Editing an antibody Fv against a Phenylobacterium FxLYD domain-containing protein

The target is an FxLYD domain-containing protein from Phenylobacterium sp., or possibly one domain of it.

Target sequence: MIELIFAAALANSIAAPPGIWARARWGAMRPNIELEIENRSTVKAWLVDVTCKAYDARGAVVAVSTSNVAELEPGERTKTWAVADGRATAVRFACNVDVNDWRRPD

Starting Fv: VH: QVQLVQSGAEVKKPGASVKVSCETSGYDITDYLMSWVRQAPGHGLEWMGWIIPYSGVTNYAQKLQGRVTMTTDTSTSTAYMELRSLRSDDTAVYYCARPERGSFFSGYWGQGTLVTVSS VL: DIQMTQSPSSVSASVGDRVTITCRASQGTHNGVAWFQHKPGKAPKLLIYATSNLQSGVPSRFSGSGSGTDFTLTISSLQPEDFATYYCQQSDHKTWTFGQGTRLEIK

Backbone model:
């Protein structure tokens, strides 16, 4: 029970708002986090930020970094990366995608 | 095809303001942010800030916060940078620059506008 | 803010030489680095974006590499038109920071 709860709570994650698909995974070389972001809405997204926190084995935050995409058209997918600078000590990440300016449909 | 054409050179006194224009063609000005960069004589490139033309959202370099205003007029496809309370160390060539798609890295540049601030 | 430090500040080289310019960020960058060529009286010209992507119309003798805090621009065989000042730039946190420049001069 407790090990399952810890494993689920400690899993790598990425959260995105409605209309954005995102995927994140450890890169070939840690501490890089490879990111894919797709605008699956019908509205242009501006200032798309992915903020990642990286954690050590003790659960302490060892890095915070942001990947930025200036604009993403409807249906457009892009790849980028974030750095979990804490290097050999980072074992998990949690990321959030924010769109800071939507071009409203008229 | 994409062109950024800036207004002509200006000579100003300390304490005055300057407003540099950047007229765009070959694309829709509302589709990309516009950035402004300057270079003082004998110095490197210095980023001043950017604007998203449609929404008016801006991000200014901290050292210029309070002295700079960036605007756009989408009906004339023109971006503007106004720098107030001019000092002699504001003497520089000022550039407008439009990023590549999806990025904050600028592949398209205006020809530059020399602003000279002298007493 | 992330500071970008270029090395060397200047380099003298001959046509045909291989030239490497480095740029170090004070913190890790995740948007990568751009490289610009700047000649007197002209606008800066984008050479490389997102660390290693060659801009359209830029000769293949230019290449970029790096990750984290350390980035390089390489010119594999220097041509007469390549004598210029070169700048690196990062855009993390949506703020732009240029390196101080590297002046490439005729030996």
């Amino acid at each position: 029970m407790i090990e399952l709860i810890f494993a689920a709570a400690l899993a790598n994650s990425i959260a995105a708002p409605p209309g954005i698909w995102a995927r994140a995974r450890w890169g070939a070389m840690r501490p890089n986090i490879e990111l894919e972001i797709e605008n699956r809405s019908t509205v242009k997204a501006w200032l798309v930020d992915v903020t990642c926190k990286a954690y050590d084995a003790r659960g302490a935050v060892v890095a915070v970094s942001t990947s930025n995409v200036a604009e993403l058209e409807p249906g457009e997918r892009t790849k980028t990366w974030a750095v979990a600078d804490g290097r050999a000590t980072a074992v998990r990440f949690a990321c959030n995608v924010d769109v800071n300016d939507w071009r409203r449909p008229d | 095809q994409v062109q950024l054409v800036q207004s002509g050179a200006e000579v100003k006194k300390p304490g005055a303001s300057v407003k540099v224009s950047c007229e765009t063609s070959g694309y829709d000005i509302t589709d990309y942010l516009m950035s402004w960069v300057r270079q003082a004589p004998g110095h490197g490139l210095e980023w001043m800030g950017w604007i998203i033309p449609y929404s008016g959202v801006t991000n200014y370099a901290q050292k210029l916060q309070g002295r700079v205003t960036m605007t756009t007029d989408t009906s004339t496809s023109t971006a503007y940078m106004e720098l107030r309370s001019l000092r002699s160390d504001d003497t520089a060539v000022y550039y407008c620059a439009r990023p590549e798609r999806g990025s904050f890295f600028s592949g398209y540049w205006g020809q530059g506008t020399l602003v000279t601030v002298s007493s | 803010d992330i500071q970008m430090t270029q090395s060397p500040s200047s380099v003298s080289a001959s046509v045909g030489d291989r030239v490497t310019i480095t740029c170090r960020a004070s913190q890790g960058t995740h948007n990568g680095v751009a490289w610009f060529q700047h000649k007197p009286g002209k606008a800066p010209k984008l050479l490389i974006y997102a660390t290693s992507n060659l801009q359209s119309g830029v000769p293949s003798r230019f290449s970029g590499s790096g990750s984290g805090t350390d980035f390089t621009l390489t010119i594999s065989s220097l041509q007469p038109e390549d004598f210029a000042t070169y700048y690196c730039q990062q855009s993390d946190h949506k703020t732009w920071t240029f390196g101080q420049g590297t002046r490439l001069e005729i030996k």

The site spans strands and loops, mixing hydrophobic residues (W46, L47, W81) with acidic ones (E71, E76, D101). Binder positions carry H: for heavy chain or L: for light chain, and target residues have no prefix. Numbering is sequential along each chain. Nothing here is measured: every structure and outcome is computed.

1. Q: The edit is R to N at position H:101, where arginine forms a salt bridge with E76. Does the variant gain or lose affinity relative to the start? A: It is predicted to lose a great deal and is dropped. No reliable pose emerges, probably because short, neutral asparagine cannot replace the charge pairing.

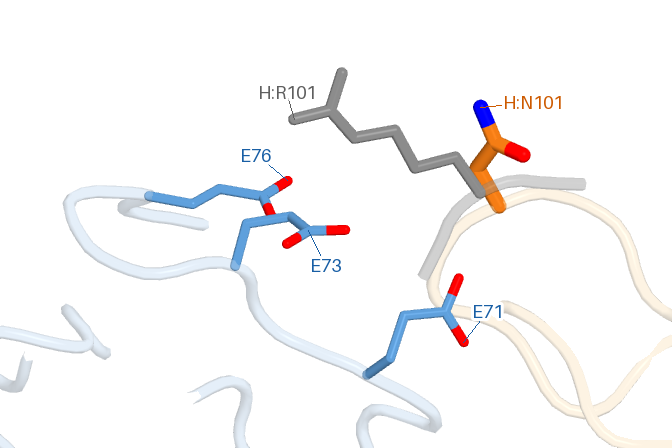
R to N at H:101 near E71, E73 and E76, with the old side chain gray, the new orange and target residues blue. The close-ups each come from a single predicted structure, whose polar contacts are dashed; a bond that most other predictions lack is treated as absent in the text.

2. Q: This round combines T to I at position H:30, V to S at H:57, R to K at H:101 and G to V at L:32. H:T30 grazes W46 and R103, H:V57 grazes L47 and D101, H:R101 pairs with E76, and L:G32 brushes W81. Should I prioritize this variant? A: Yes, predicted binding rises, and it becomes the current lead. H:S57 hydrogen-bonds to D101 and H:K101 keeps the salt bridge, while H:I30 and L:V32 make little or no contact. H:Y54 and L:H93 gain packing, though L:N31 loses contacts with N68. A hydroxyl plausibly suits acidic D101, but no edit is isolated.

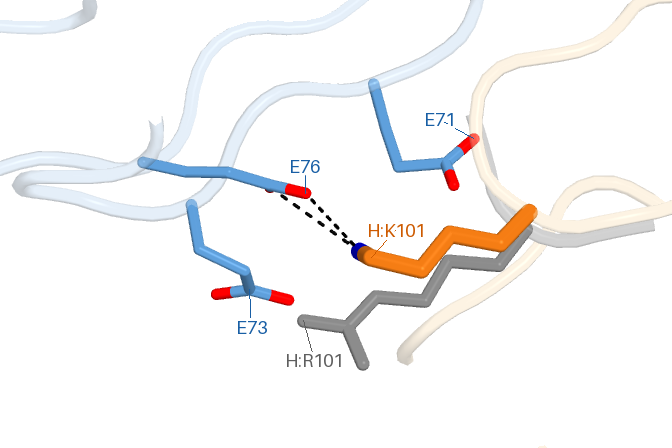
R to K at H:101, with E71, E73 and E76.

3. Q: The edits are Y to L at position H:32, G to N at H:102 and D to V at L:92. H:Y32 rests against E71, the H:G102 backbone hydrogen-bonds to A70 and E71, and L:D92 grazes N68. How does the variant compare with the current lead? A: Its predicted affinity falls far short. Without a dependable pose the cause is uncertain, though asparagine may crowd the close backbone contact.

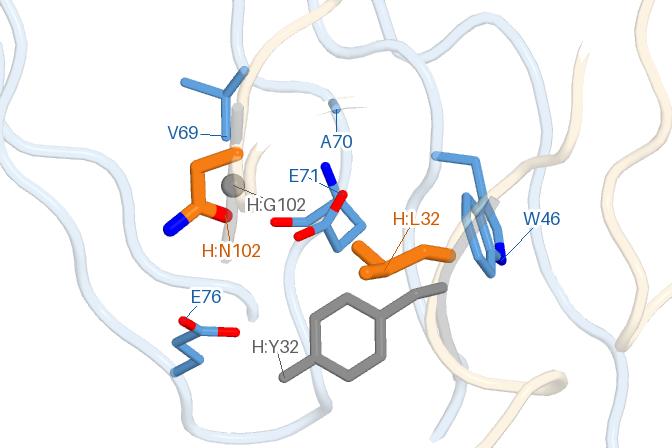
G to N at H:102 and Y to L at H:32, with A70 and E71.

4. Q: Take Y to L at position H:54, S to R at H:55 and G to I at H:102. H:Y54 lies against W46 and R103 through P105, H:S55 hydrogen-bonds to D101, and H:G102 holds A70 and E71. Should I worry about binding? A: Yes, it is predicted to worsen sharply. No clear pose forms, and any of these edits could be responsible.

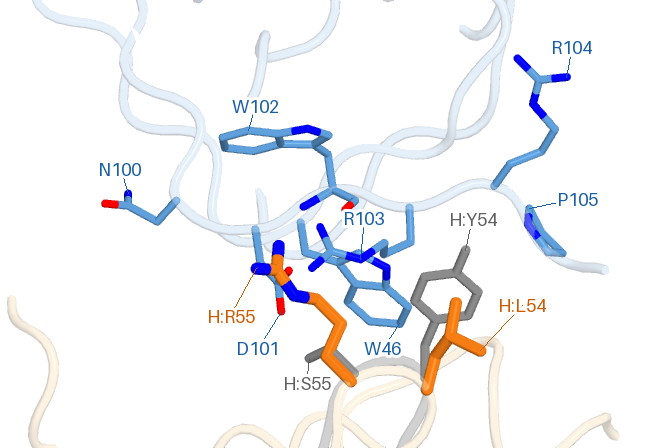
Y to L at H:54 and S to R at H:55, overlaid on the earlier pose near W46, D101 and R103.

5. Q: Consider L to F at position H:33, G to Q at H:102 and F to Y at H:104. H:L33 brushes W46, H:G102 bonds to A70 and E71, and H:F104 covers L47 and N68 through A70. Is affinity gained or lost? A: The computed loss is large, with no settled pose. Each edit adds bulk, so crowding is plausible.

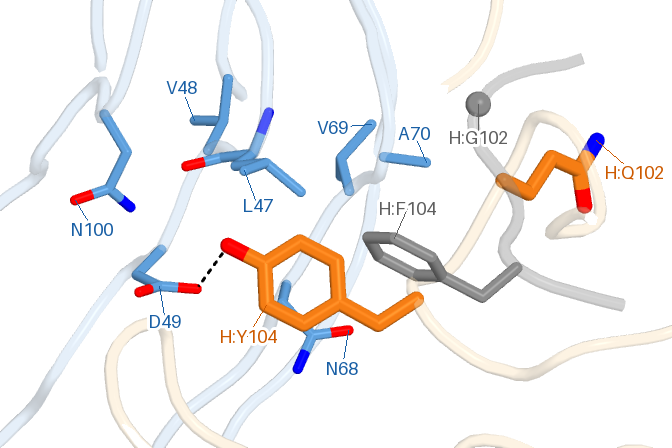
F to Y at H:104 and G to Q at H:102, with L47, N68 and A70.

6. Q: This round tries Y to E at position H:54, G to P at H:102, F to Y at H:104 and H to L at L:93. The heavy-chain residues make the contacts just described, while L:H93 touches L47 and N100 and hydrogen-bonds to D49. Does the variant deserve priority? A: No, predicted binding falls steeply, and placement is uncertain. Proline removes a backbone NH and may disrupt pairing with A70, although the other edits could also matter.

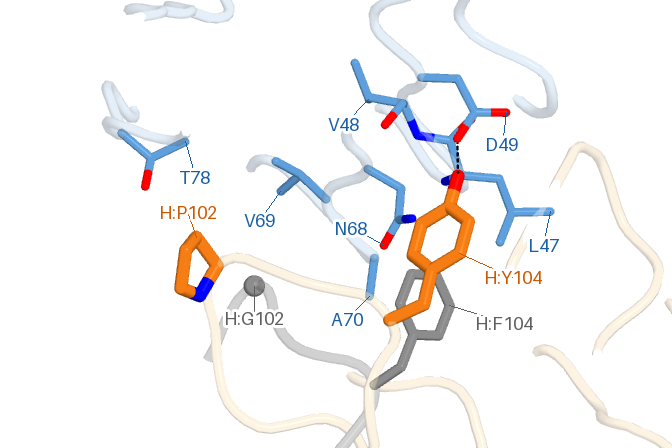
F to Y at H:104 and G to P at H:102, with L47, N68 and A70.

7. Q: The edits are S to T at position H:55, H to F at L:30 and H to G at L:93. H:S55 bonds to D101, L:H30 grazes V83, and L:H93 contacts L47, D49 and N100. How does this compare with the current lead? A: It outperforms it in predicted affinity and replaces it. H:T55 keeps the hydrogen bond and adds packing against D101 and R103, L:F30 meets T66, and L:G93 makes only faint contact. Nearby, L:T29 gains packing against V64 and backbone pairing with T66, and L:N31 bonds to S65, while H:Y54 loses packing against R104. The light chain may sit more snugly, but credit belongs to the set.

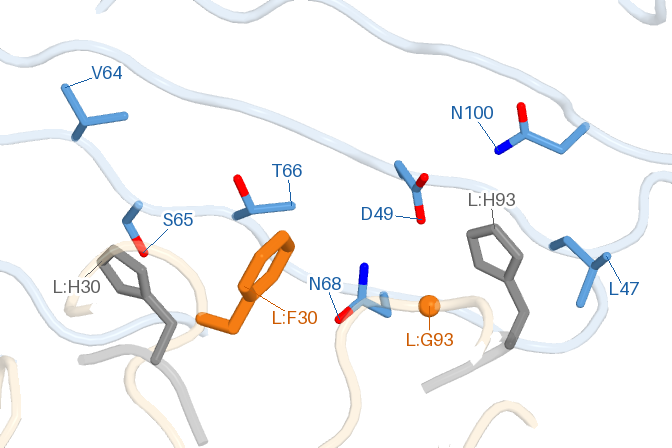
H to G at L:93 and H to F at L:30, with L47, D49 and T66.

8. Q: The only edit is I to F at position H:52, where isoleucine nestles against W46 and L47. Could this wreck binding? A: Yes, binding is predicted to be far weaker. No trustworthy pose appears, suggesting that this hydrophobic spot cannot fit a rigid ring.

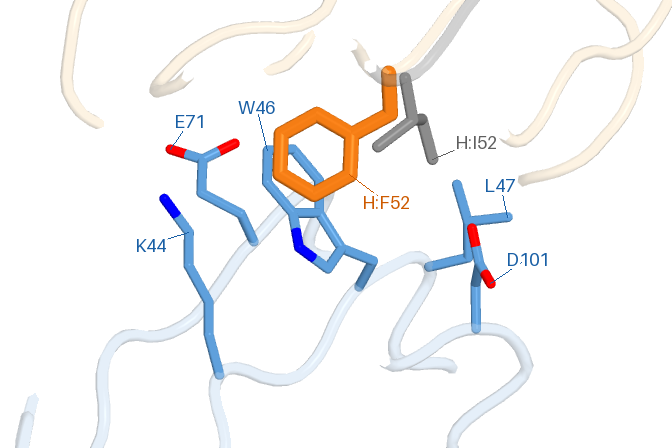
I to F at H:52, overlaid on the earlier pose near W46 and L47.

9. Q: Take I to F at position H:30, N to L at L:31, Y to V at L:49 and D to N at L:92. H:I30 skims K44 and W46, L:N31 bonds to S65 and touches V83, framework L:Y49 has no lasting contact, and L:D92 grazes N68. Does affinity rise or fall? A: It is predicted to fall. H:F30 reaches P105, but L:L31 disengages, and both the L:T29 backbone bond and the L:F30 packing at T66 disappear. Contacts at L:49 and L:92 are unchanged. A loosened CDR-L1 loop may explain the loss.

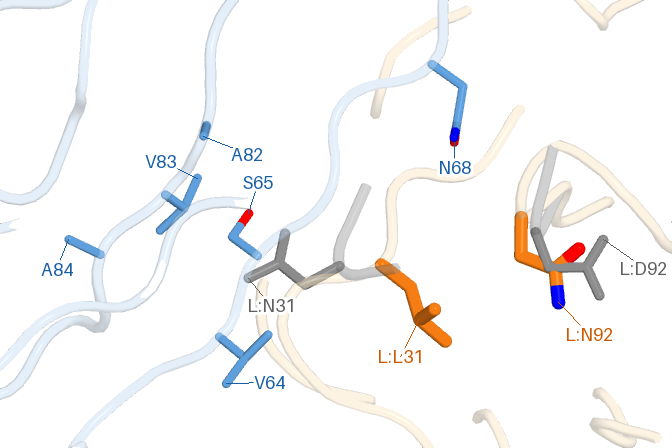
N to L at L:31 and D to N at L:92, with S65, N68 and V83.

10. Q: This round combines I to Y at position H:52, T to Q at L:29, V to M at L:32 and D to R at L:92. H:I52 contacts W46 and L47, L:T29 holds V64 and T66, L:V32 now leans on W81, and L:D92 brushes N68. Should I prioritize it? A: No, expected binding drops greatly, with no reliable pose. A ring at H:52 may again be too bulky, though this round cannot isolate it.

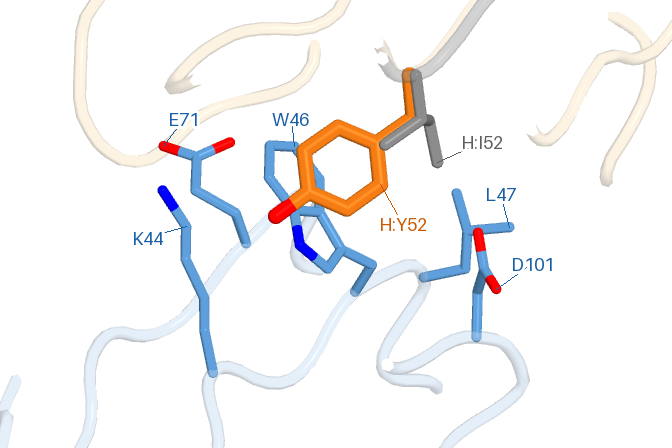
I to Y at H:52, overlaid on the earlier pose near W46 and L47.

11. Q: Consider Y to L at position H:32, G to L at H:102 and S to Y at L:91. H:Y32 touches E71, H:G102 bonds to A70 and E71, and L:S91 skims N68. How does the variant measure up to the current lead? A: Its modelled affinity is far lower, and its pose unresolved. Replacing the glycine is a recurring suspect.

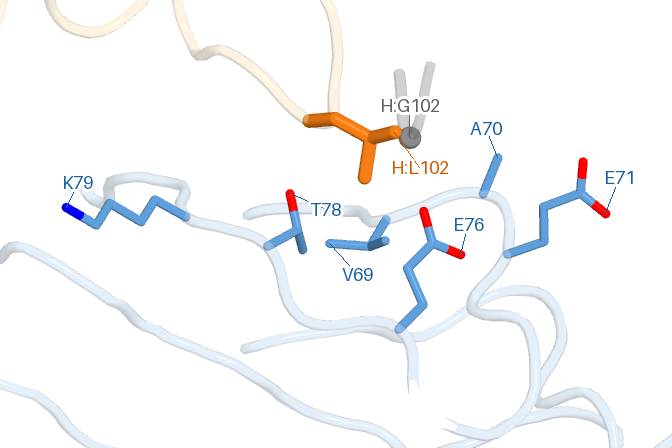
G to L at H:102, with A70, E71 and T78.

12. Q: The edit is A to P at position L:50, in CDR-L2, where alanine sits against W81. Should I fear for binding? A: No, it is predicted to improve, and this becomes the current lead. Proline also sits against W81, so the contacts do not explain the gain. Its ring might stiffen the loop or fit the indole better.

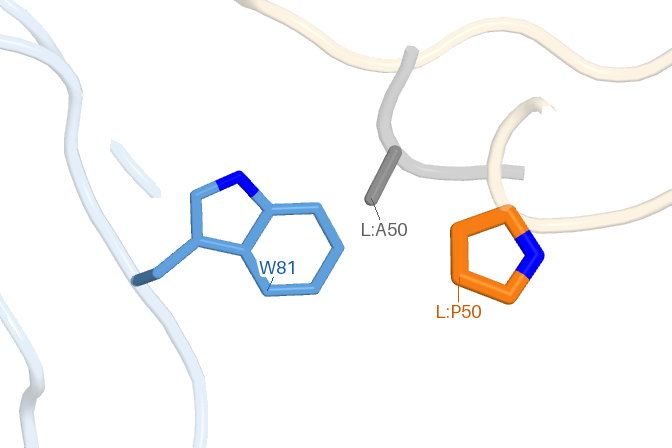
A to P at L:50, with W81.

13. Q: Take K to H at position H:101, where lysine now forms salt bridges with E71 and E76. Does the variant gain or lose affinity? A: The predicted loss is large. Histidine touches and hydrogen-bonds to both glutamates, but the salt bridges vanish. Since histidine is mostly neutral, this and round 1 suggest that positive charge matters here.

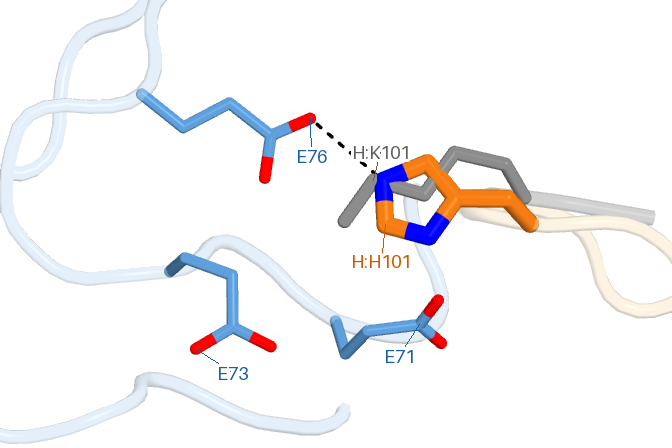
K to H at H:101, with E71, E73 and E76.

14. Q: The edits are Y to N at position H:54, G to M at H:102 and S to I at L:91. H:Y54 rests on W46, H:G102 holds A70 and E71, and L:S91 grazes N68. Is this one to prioritize? A: No, computed binding is much weaker, with no convincing pose. Lost aromatic packing and crowding at H:102 are both possible causes.

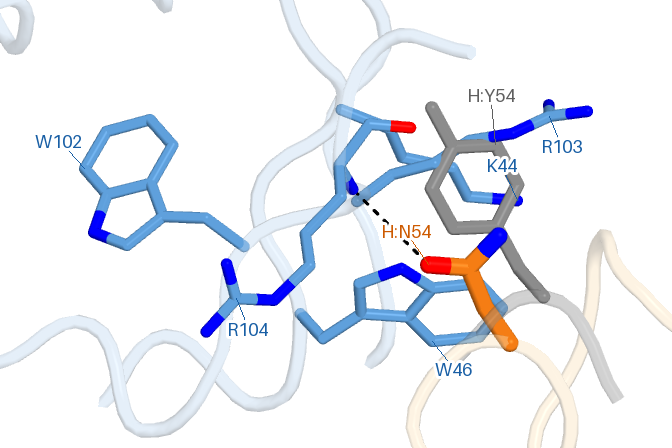
Y to N at H:54, with W46 and R103.

15. Q: The sole edit is G to V at position H:102, whose backbone hydrogen-bonds to A70 and E71. How does it compare with the current lead? A: It falls far short in predicted affinity. This edit alone leaves no dependable pose, probably because CDR-H3 approaches the target too closely to admit a side chain here.

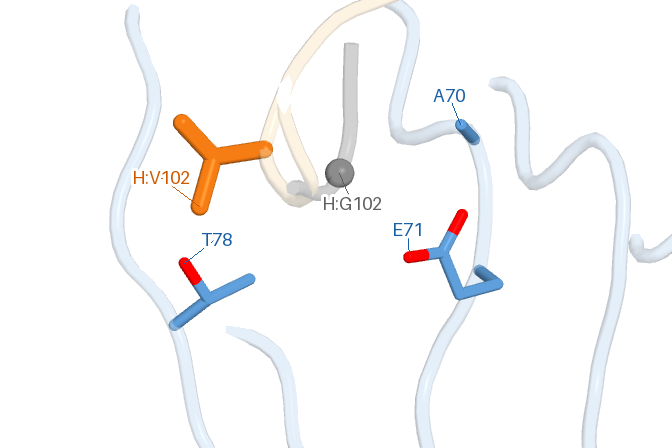
G to V at H:102, with A70, E71 and T78.

16. Q: Consider T to I at position H:55, where threonine touches and hydrogen-bonds to D101. Should I be worried? A: Yes, binding is expected to worsen greatly. Isoleucine presses against W46 and D101 but lacks the hydroxyl of serine and threonine. Extra packing apparently cannot repay the lost hydrogen bond.

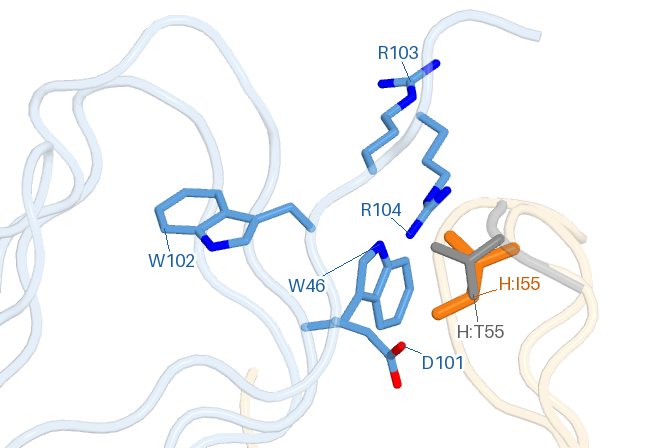
T to I at H:55, with W46 and D101.

The best design comes from round 12 and also carries the edits of rounds 2 and 7. It has a confidently modelled interface and is predicted to bind far better than the start.

Final Fv: VH: QVQLVQSGAEVKKPGASVKVSCETSGYDIIDYLMSWVRQAPGHGLEWMGWIIPYTGSTNYAQKLQGRVTMTTDTSTSTAYMELRSLRSDDTAVYYCARPEKGSFFSGYWGQGTLVTVSS VL: DIQMTQSPSSVSASVGDRVTITCRASQGTFNVVAWFQHKPGKAPKLLIYPTSNLQSGVPSRFSGSGSGTDFTLTISSLQPEDFATYYCQQSDGKTWTFGQGTRLEIK

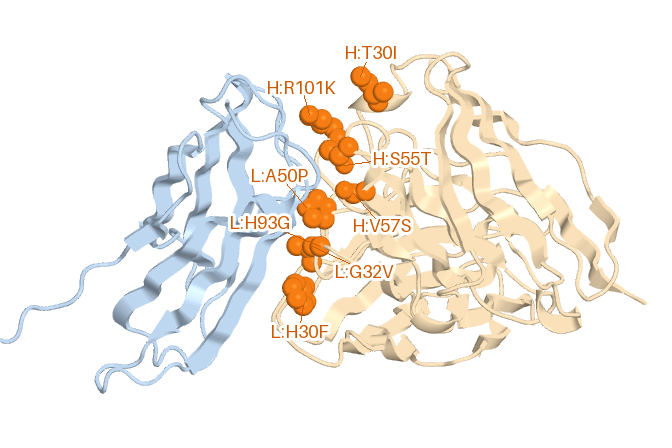
The final complex, with the target pale blue, the binder pale orange and side chains that differ from the start as orange spheres.

In CDR-H3, the predictions favor a positive charge at H:101 facing E71 and E76, and glycine at H:102 for backbone pairing with A70. In CDR-H2, they favor isoleucine at H:52 against W46 and L47, and small hydroxyl side chains facing D101 at H:55 and, less certainly, H:57. Aromatics at H:32, H:50, H:54 and H:104 supply packing and H:D31 pairs with K44, though none is tested alone.

On the light chain, they favor proline at L:50 against W81 and a CDR-L1 that keeps L:T29 and L:F30 against T66. They disfavor neutral residues at H:101, side chains at H:102, aromatic rings at H:52 and losing the hydroxyl at H:55.